# Substitutions in a minibinder against Aphanomyces Aste57867_126

The target was the Aphanomyces protein Aste57867_126, or possibly one domain of it.

Target sequence: MMDLAAQLALEREKNARLQAEVDRLRKAVVLASLEAEKEEEYIVNQFIRRMEQKQKAANSNKLRLRRIERSPPRDYEAEMKRLRDEKVALGVRFEQEQESMVNRLVRQLKGSAKVVRRGVPSFGLAA

Starting binder: SVEELRVRFARLDRRWAEAEASILEAIAEGPTPETEAMLAEFERHMGIFERYQAAFFAPGDATPEGLQRLRDIVAEARQ

This is the structural model for those sequences.
């Protein structure tokens, strides 16, 4: 019924439409992840502010409550801060390593594209 | 800070998605063993990135066990 050239053209059209759908969905996921991460950041910062206010209230009562109950040693609070700082440092290193990885893989892709670039029509119409 | 890292991770996630889209376009024009290998490598590293984000932003305070998990994921990413 349909020849191979027509079948190939149909499959290429289907592939192009699926590719566009994948790209659209990927952008939507990235934007949703960014929005969710910003929302989570706001919630976390709000929680931290509340904990700091409670800590200030507890500190102002510290003279009264010192003799009543043993608070965690100051070494514990310093240790928690150290762990949080180390966590941030690990995150910074990971982000740098991942960015380097992405840059390397993109370079590899552009290297592969160089073999074809001479036959590619100019895309430089705009933007 | 954690806030700065959230923004940077979001940028990086978008960067990964854009790069993967470019690989998929190249495959759509004609898959090669090289582009298939690049896609597999991208997907592997995206999985590592997702696991790191989940562990990094997990609820609760930092713990020695949590930090060790993050270190283990980083070591995996280096391979």
């Amino acid at each position: 019924m349909m020849d191979l050239a027509a079948q190939l053209a149909l499959e290429r059209e289907k592939n192009a439409r699926l590719q566009a759908e994948v790209d659209r969905l990927r952008k939507a996921v990235v934007l949703a992840s960014l929005e969710a991460e910003k929302e989570e950041e706001y919630i976390v910062n709000q929680f931290i502010r509340r904990m700091e206010q409670k800590q200030k209230a507890a500190n102002s009562n510290k003279l009264r409550l010192r003799r009543i109950e043993r608070s965690p040693p100051r070494d514990y609070e310093a240790e928690m801060k150290r762990l949080r700082d180390e966590k941030v440092a690990l995150g910074v290193r990971f982000e740098q390593e991942q960015e380097s990885m992405v840059n390397r893989l993109v370079r590899q892709l552009k290297g592969s594209a160089k073999v074809v670039r001479r036959g590619v029509p100019s895309f430089g119409l705009a933007a | 800070s954690v806030e700065e890292l959230r923004v940077r991770f979001a940028r990086l996630d978008r960067r990964w998605a854009e790069a993967e889209a470019s690989i998929l376009e190249a495959i759509a024009e004609g898959p090669t063993p090289e582009t298939e290998a690049m896609l597999a490598e991208f997907e592997r590293h995206m999985g590592i990135f997702e696991r790191y984000q989940a562990a990094f932003f997990a609820p609760g305070d930092a713990t020695p066990e949590g930090l060790q998990r993050l270190r283990d994921i980083v070591a995996e990413a280096r391979q």

The 79-residue binder laid three helices against a helical stretch of the target, roughly M80 to L109. There the target presented a hydrophobic stripe, including L83, L90, F94, M101, V102 and L105, bordered by polar residues such as E86, K87, E95, Q98 and E99.

All structures and changes in binding described here came from computation, not experiment. Each variant was compared with the reference, meaning the best design up to that point, initially the starting binder.

## L12Q

Binder L12, in helix 1, rested against target E95, Q98 and E99. Glutamine was predicted to leave binding about the same, and was not kept. Q12 hydrogen-bonded to the target backbone at Q98, but the binder shifted and gave up hydrophobic contacts elsewhere, so gains and losses may have cancelled.

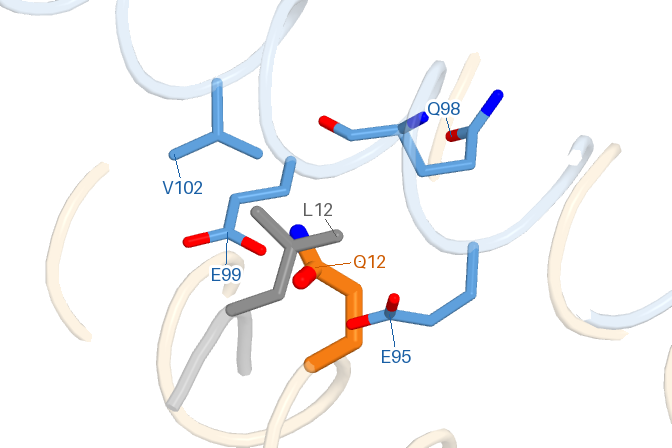
L12Q beside target E95, Q98, E99 and V102, with the old side chain gray, the new one orange and target residues blue. Here and below, any dashes link polar atoms that lie close in one sampled model; the description keeps to bonds found in a majority of the models.

## A10L

Binder A10, also in helix 1, had no lasting contact with the target. The calculation was indifferent to leucine, so alanine stayed. L10 found no steady partner either, suggesting that hydrophobic bulk adds little without a surface to cover.

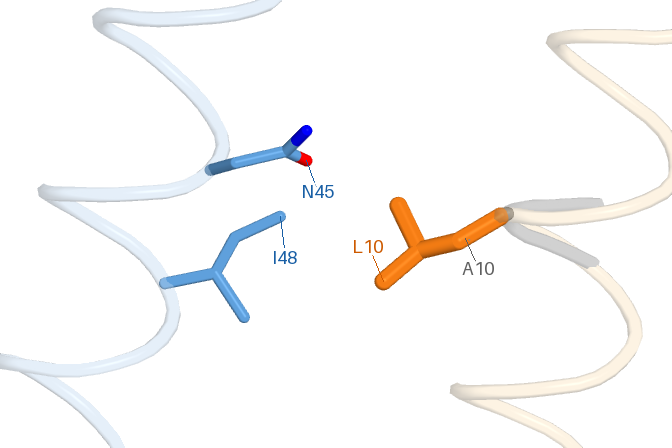
A10L with target N45 and I48, the old binder overlaid on the new pose.

## A28R/F57V/R78K

Binder A28 in helix 1 and F57 in helix 2 lacked steady target contacts, while R78 in helix 3 formed a salt bridge with target E97. This variant was strongly disfavored by the calculation and was dropped. It could not be placed reliably on the target, leaving no contacts to explain the loss.

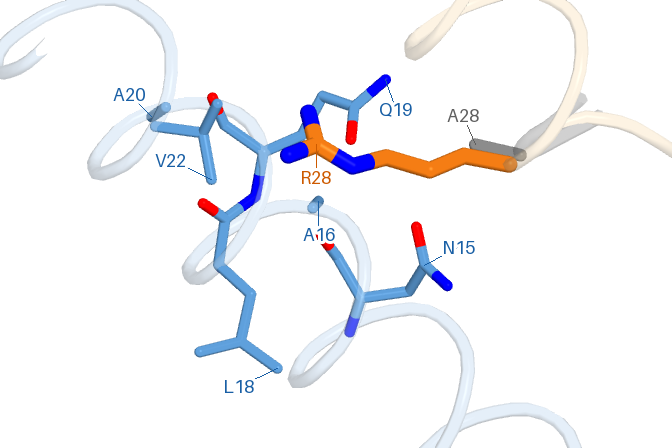
A28R overlaid on the earlier pose, with target N15, A16, L18, Q19, A20 and V22.

## L12Y

Tyrosine replaced the binder leucine that lay against target E95, Q98 and E99. The substitution was expected to reduce affinity, and the reference stood. No dependable bound arrangement emerged, but since glutamine had been tolerated, the bulky, rigid ring was a likelier problem than polarity.

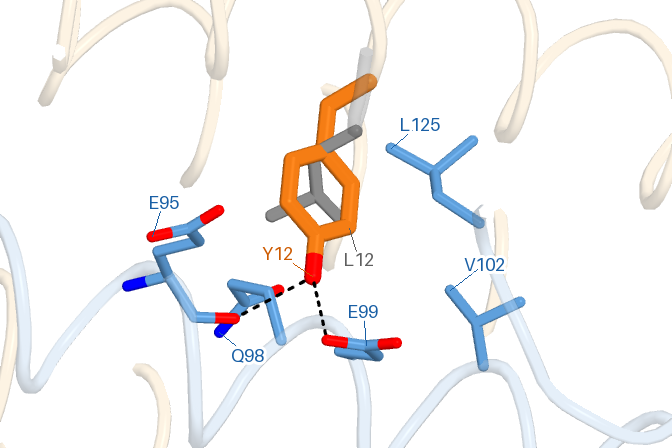
L12Y with target E95, Q98, E99 and V102.

## D13L/R71L/R78M

Binder D13, in helix 1, had no regular target partner. In helix 3, R71 paired with target E86 and touched L90, while R78 paired with target E97. Predicted affinity hardly moved, and the variant was set aside. Both salt bridges vanished, although binder L71 still met target L90 and binder F49 reached target Q98. The bridges may have contributed little, as is common for charges exposed to water.

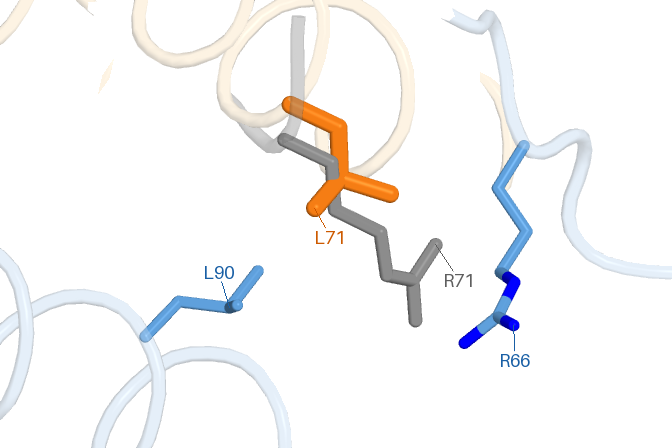
R71L with target R66 and L90, the old binder overlaid on the new pose.

## V74A

Binder V74, in helix 3, leaned on target F94. Alanine was predicted to strengthen binding, and this variant became the reference. A74 still touched the ring in a shifted pose. The smaller side chain may have let the binder settle better around it, and alanine also suits a helix better than β-branched valine does.

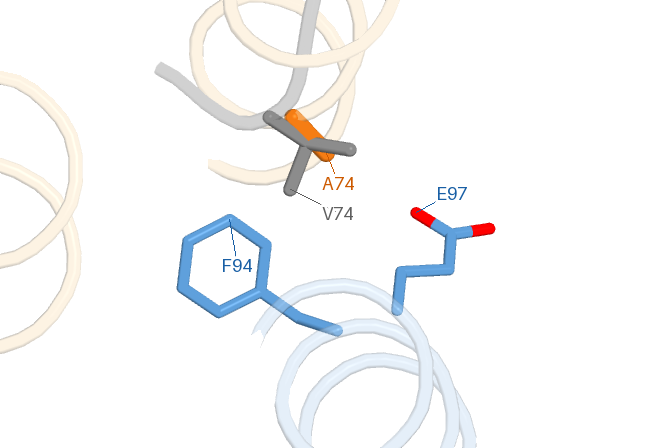
V74A beside target F94 and E97.

## S1Y/R8Y/W16F

The binder's N-terminal S1 grazed target V88. In helix 1, R8 formed a salt bridge with target E95, while W16 hydrogen-bonded to target Q98 and covered M101, V102 and L105. By the model, the variant was less likely to bind, so it was discarded.

Binder Y1 rested on target V88, and binder Y8 traded the salt bridge for a hydrogen bond while reaching target V44 and V92. Binder F16 could not hydrogen-bond to target Q98, and binder L5 and F9 lost packing. Any of these losses could have mattered.

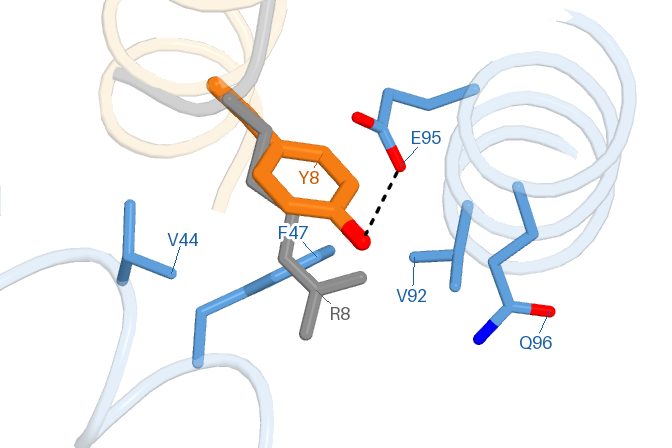
R8Y with target V44, V92 and E95, the old binder overlaid on the new pose.

## W16Y

Binder W16, with its hydrogen bond to target Q98 and contacts with M101, V102 and L105, was now changed alone. Tyrosine was expected to give similar affinity, and the reference was unchanged. Y16 no longer reached target L105 but preserved the hydrogen bond, which may explain why the smaller ring sufficed.

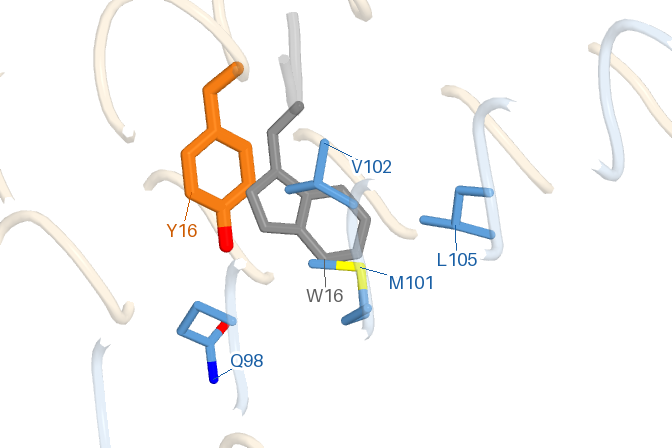
W16Y among target Q98, M101, V102 and L105.

## R6M/L12F/A26L

Along binder helix 1, R6 brushed target A36, L12 lay against target E95, Q98 and E99, and A26 skimmed target L109 and V115. Together, the substitutions were predicted to weaken binding and were not adopted.

Binder M6 reached target I48 and M51, binder F12 exchanged target E95 for V102, and binder L26 met target L109 and A113. However, binder L5, F9 and W16 each lost hydrophobic packing. A ring at position 12 may again have fitted poorly, though its effect was not isolated here.

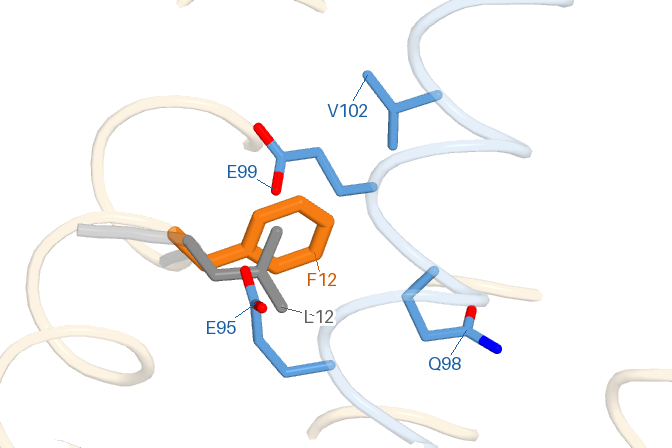
L12F with target E95, Q98, E99 and V102, the old binder overlaid on the new pose.

## W16Y/A19L/F49S

In binder helix 1, W16 contacted target Q98, M101, V102 and L105, while A19 scarcely reached target V106. Binder F49, in helix 2, touched target F94. The calculation favored this combination, which joined V74A in the new reference.

Binder Y16 kept the hydrogen bond to target Q98, and binder H45 added another. Binder L19 covered target V102 and L105, while binder S49 still touched target F94. Leucine plausibly supplied packing that tyrosine gave up, and serine may have eased crowding. Because W16Y alone had been neutral, the gain probably required at least one of its companions.

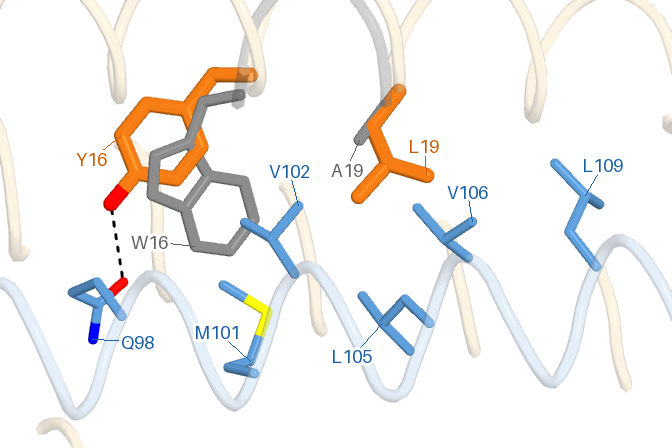
W16Y/A19L with target Q98, V102, L105 and V106, the old binder overlaid on the new pose.

## D61S

Binder D61, in the loop before helix 3, touched target M80. Serine made little difference to predicted binding and was not retained. S61 instead hydrogen-bonded to target K87, a gain perhaps offset when binder A62 and L70 lost contacts.

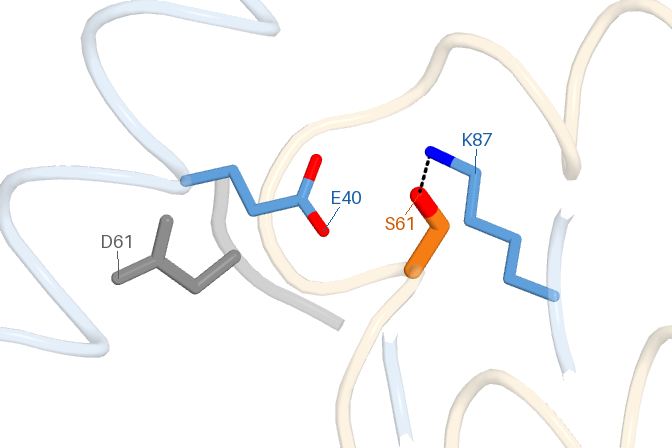
D61S with target E40 and K87, the old binder overlaid on the new pose.

## I23F/F42I/L67F

One residue changed in each binder helix: I23 had grazed target L109, F42 had rested on target L105, and L67 had met target E86, K87 and L90. Reduced affinity was expected, and the reference held. Binder F23 engaged target L109 and binder F67 added target L83, but binder I42 and M38 drew away from target L105. Poorer coverage of that leucine may have outweighed the gains.

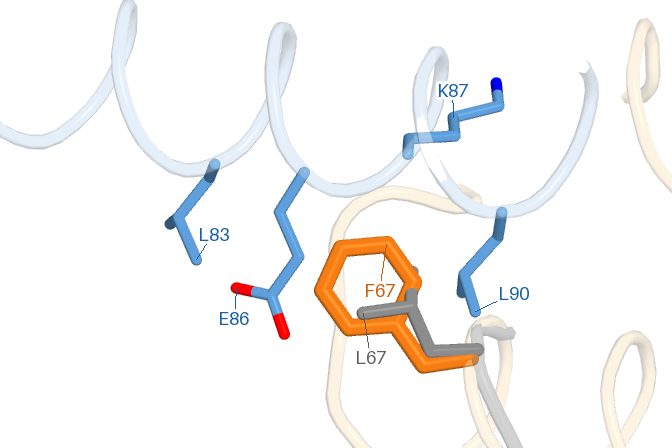
L67F with target L83, E86, K87 and L90, the old binder overlaid on the new pose.

## L12V/Y52E/D61S

Binder L12 touched target Q98 and E99, and binder D61 touched target M80. In helix 2, Y52 lay against target G91 and F94 and hydrogen-bonded to the backbone of L90 and G91. The model rated this variant far less likely to bind, and it was rejected.

Binder V12 met target E95 and Q98, and binder S61 again bonded to target K87. Binder E52 lost the backbone bonds and brought a negative charge near target E97. Target Q98 switched its hydrogen bonds from binder Y16 and H45 to S49 and E52. With D61S neutral alone, Y52E was the likeliest cause, although L12V could have contributed.

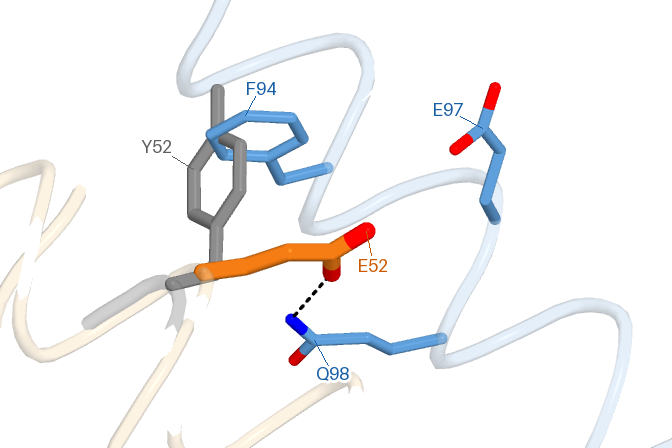
Y52E with target F94, E97 and Q98, the old binder overlaid on the new pose.

## L5V

Binder L5, early in helix 1, sat against target V88, G91 and V92. Valine was neither favored nor disfavored by the calculation, so leucine remained. The shorter side chain lost target V92, but binder R8 picked up that contact, possibly compensating.

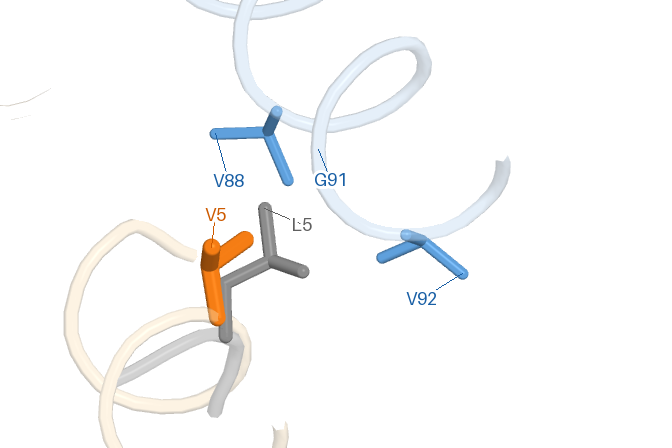
L5V with target V88, G91 and V92, the old binder overlaid on the new pose.

## R15K

Binder R15, in helix 1, formed a salt bridge with target E99, touched V102 and hydrogen-bonded to N103. Computed affinity was essentially unchanged with lysine, and the reference kept arginine. K15 preserved only the salt bridge, suggesting that the other contacts were dispensable.

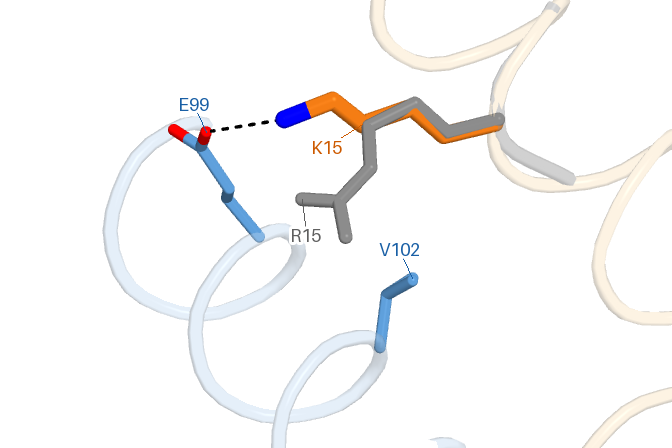
R15K beside target E99 and V102.

## R15T/M38R/R71N

Binder R15 and R71 paired with target E99 and E86, respectively, while M38 in helix 2 spanned target L105, Q108 and L109. The substitutions were predicted to weaken binding and were left out.

Binder T15 and N71 kept nonpolar contacts but no salt bridges. Binder R38 hydrogen-bonded to the target backbone at Q108 while abandoning L105 and L109. Losing the bridge at position 71 had been tolerated in an earlier combination, so the missing charge at 15 or packing at 38 seemed the likelier cause.

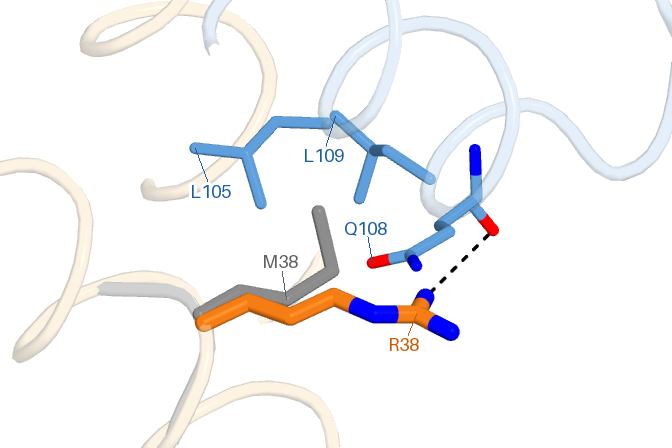
M38R with target L105, Q108 and L109, the old binder overlaid on the new pose.

## W16Y/A19L/F49S/V74A in the whole complex

The best design overall carried W16Y/A19L/F49S/V74A and was predicted to bind far more strongly than the starting binder.

Final sequence: SVEELRVRFARLDRRYAELEASILEAIAEGPTPETEAMLAEFERHMGISERYQAAFFAPGDATPEGLQRLRDIAAEARQ

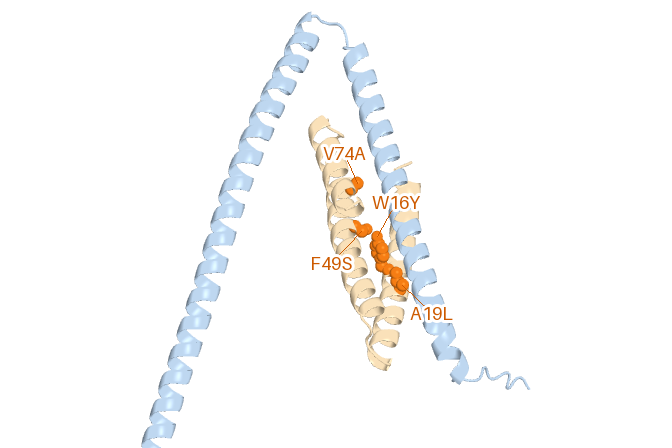
The final complex, with the target pale blue, the binder pale orange and the side chains of W16Y/A19L/F49S/V74A as orange spheres.

## What this target wants from a binder

The predictions favored close coverage of the target's hydrophobic stripe. Around target F94, that meant a small alanine at binder position 74, alongside binder F9, I48 and Y52, whose hydroxyl reached the target backbone. Over target V102, L105 and L109, it meant nonpolar side chains at binder positions 19, 38 and 42. Binder L19 and S49 were favored only as part of a combination.

Along the polar border, the preferred design offered target Q98 hydrogen bonds from binder H45 and Y16, with tryptophan also serving at 16. Positive charges at binder positions 8 and 15 faced target E95 and E99. Binder positions 5, 61, 71 and 78 tolerated some change.

The calculations argued against an aromatic ring at binder position 12. Less certainly, because substitutions came in groups, they also disfavored an acid at 52 near target E97, uncharged residues at 8 and 15, and added bulk that came at the expense of existing packing.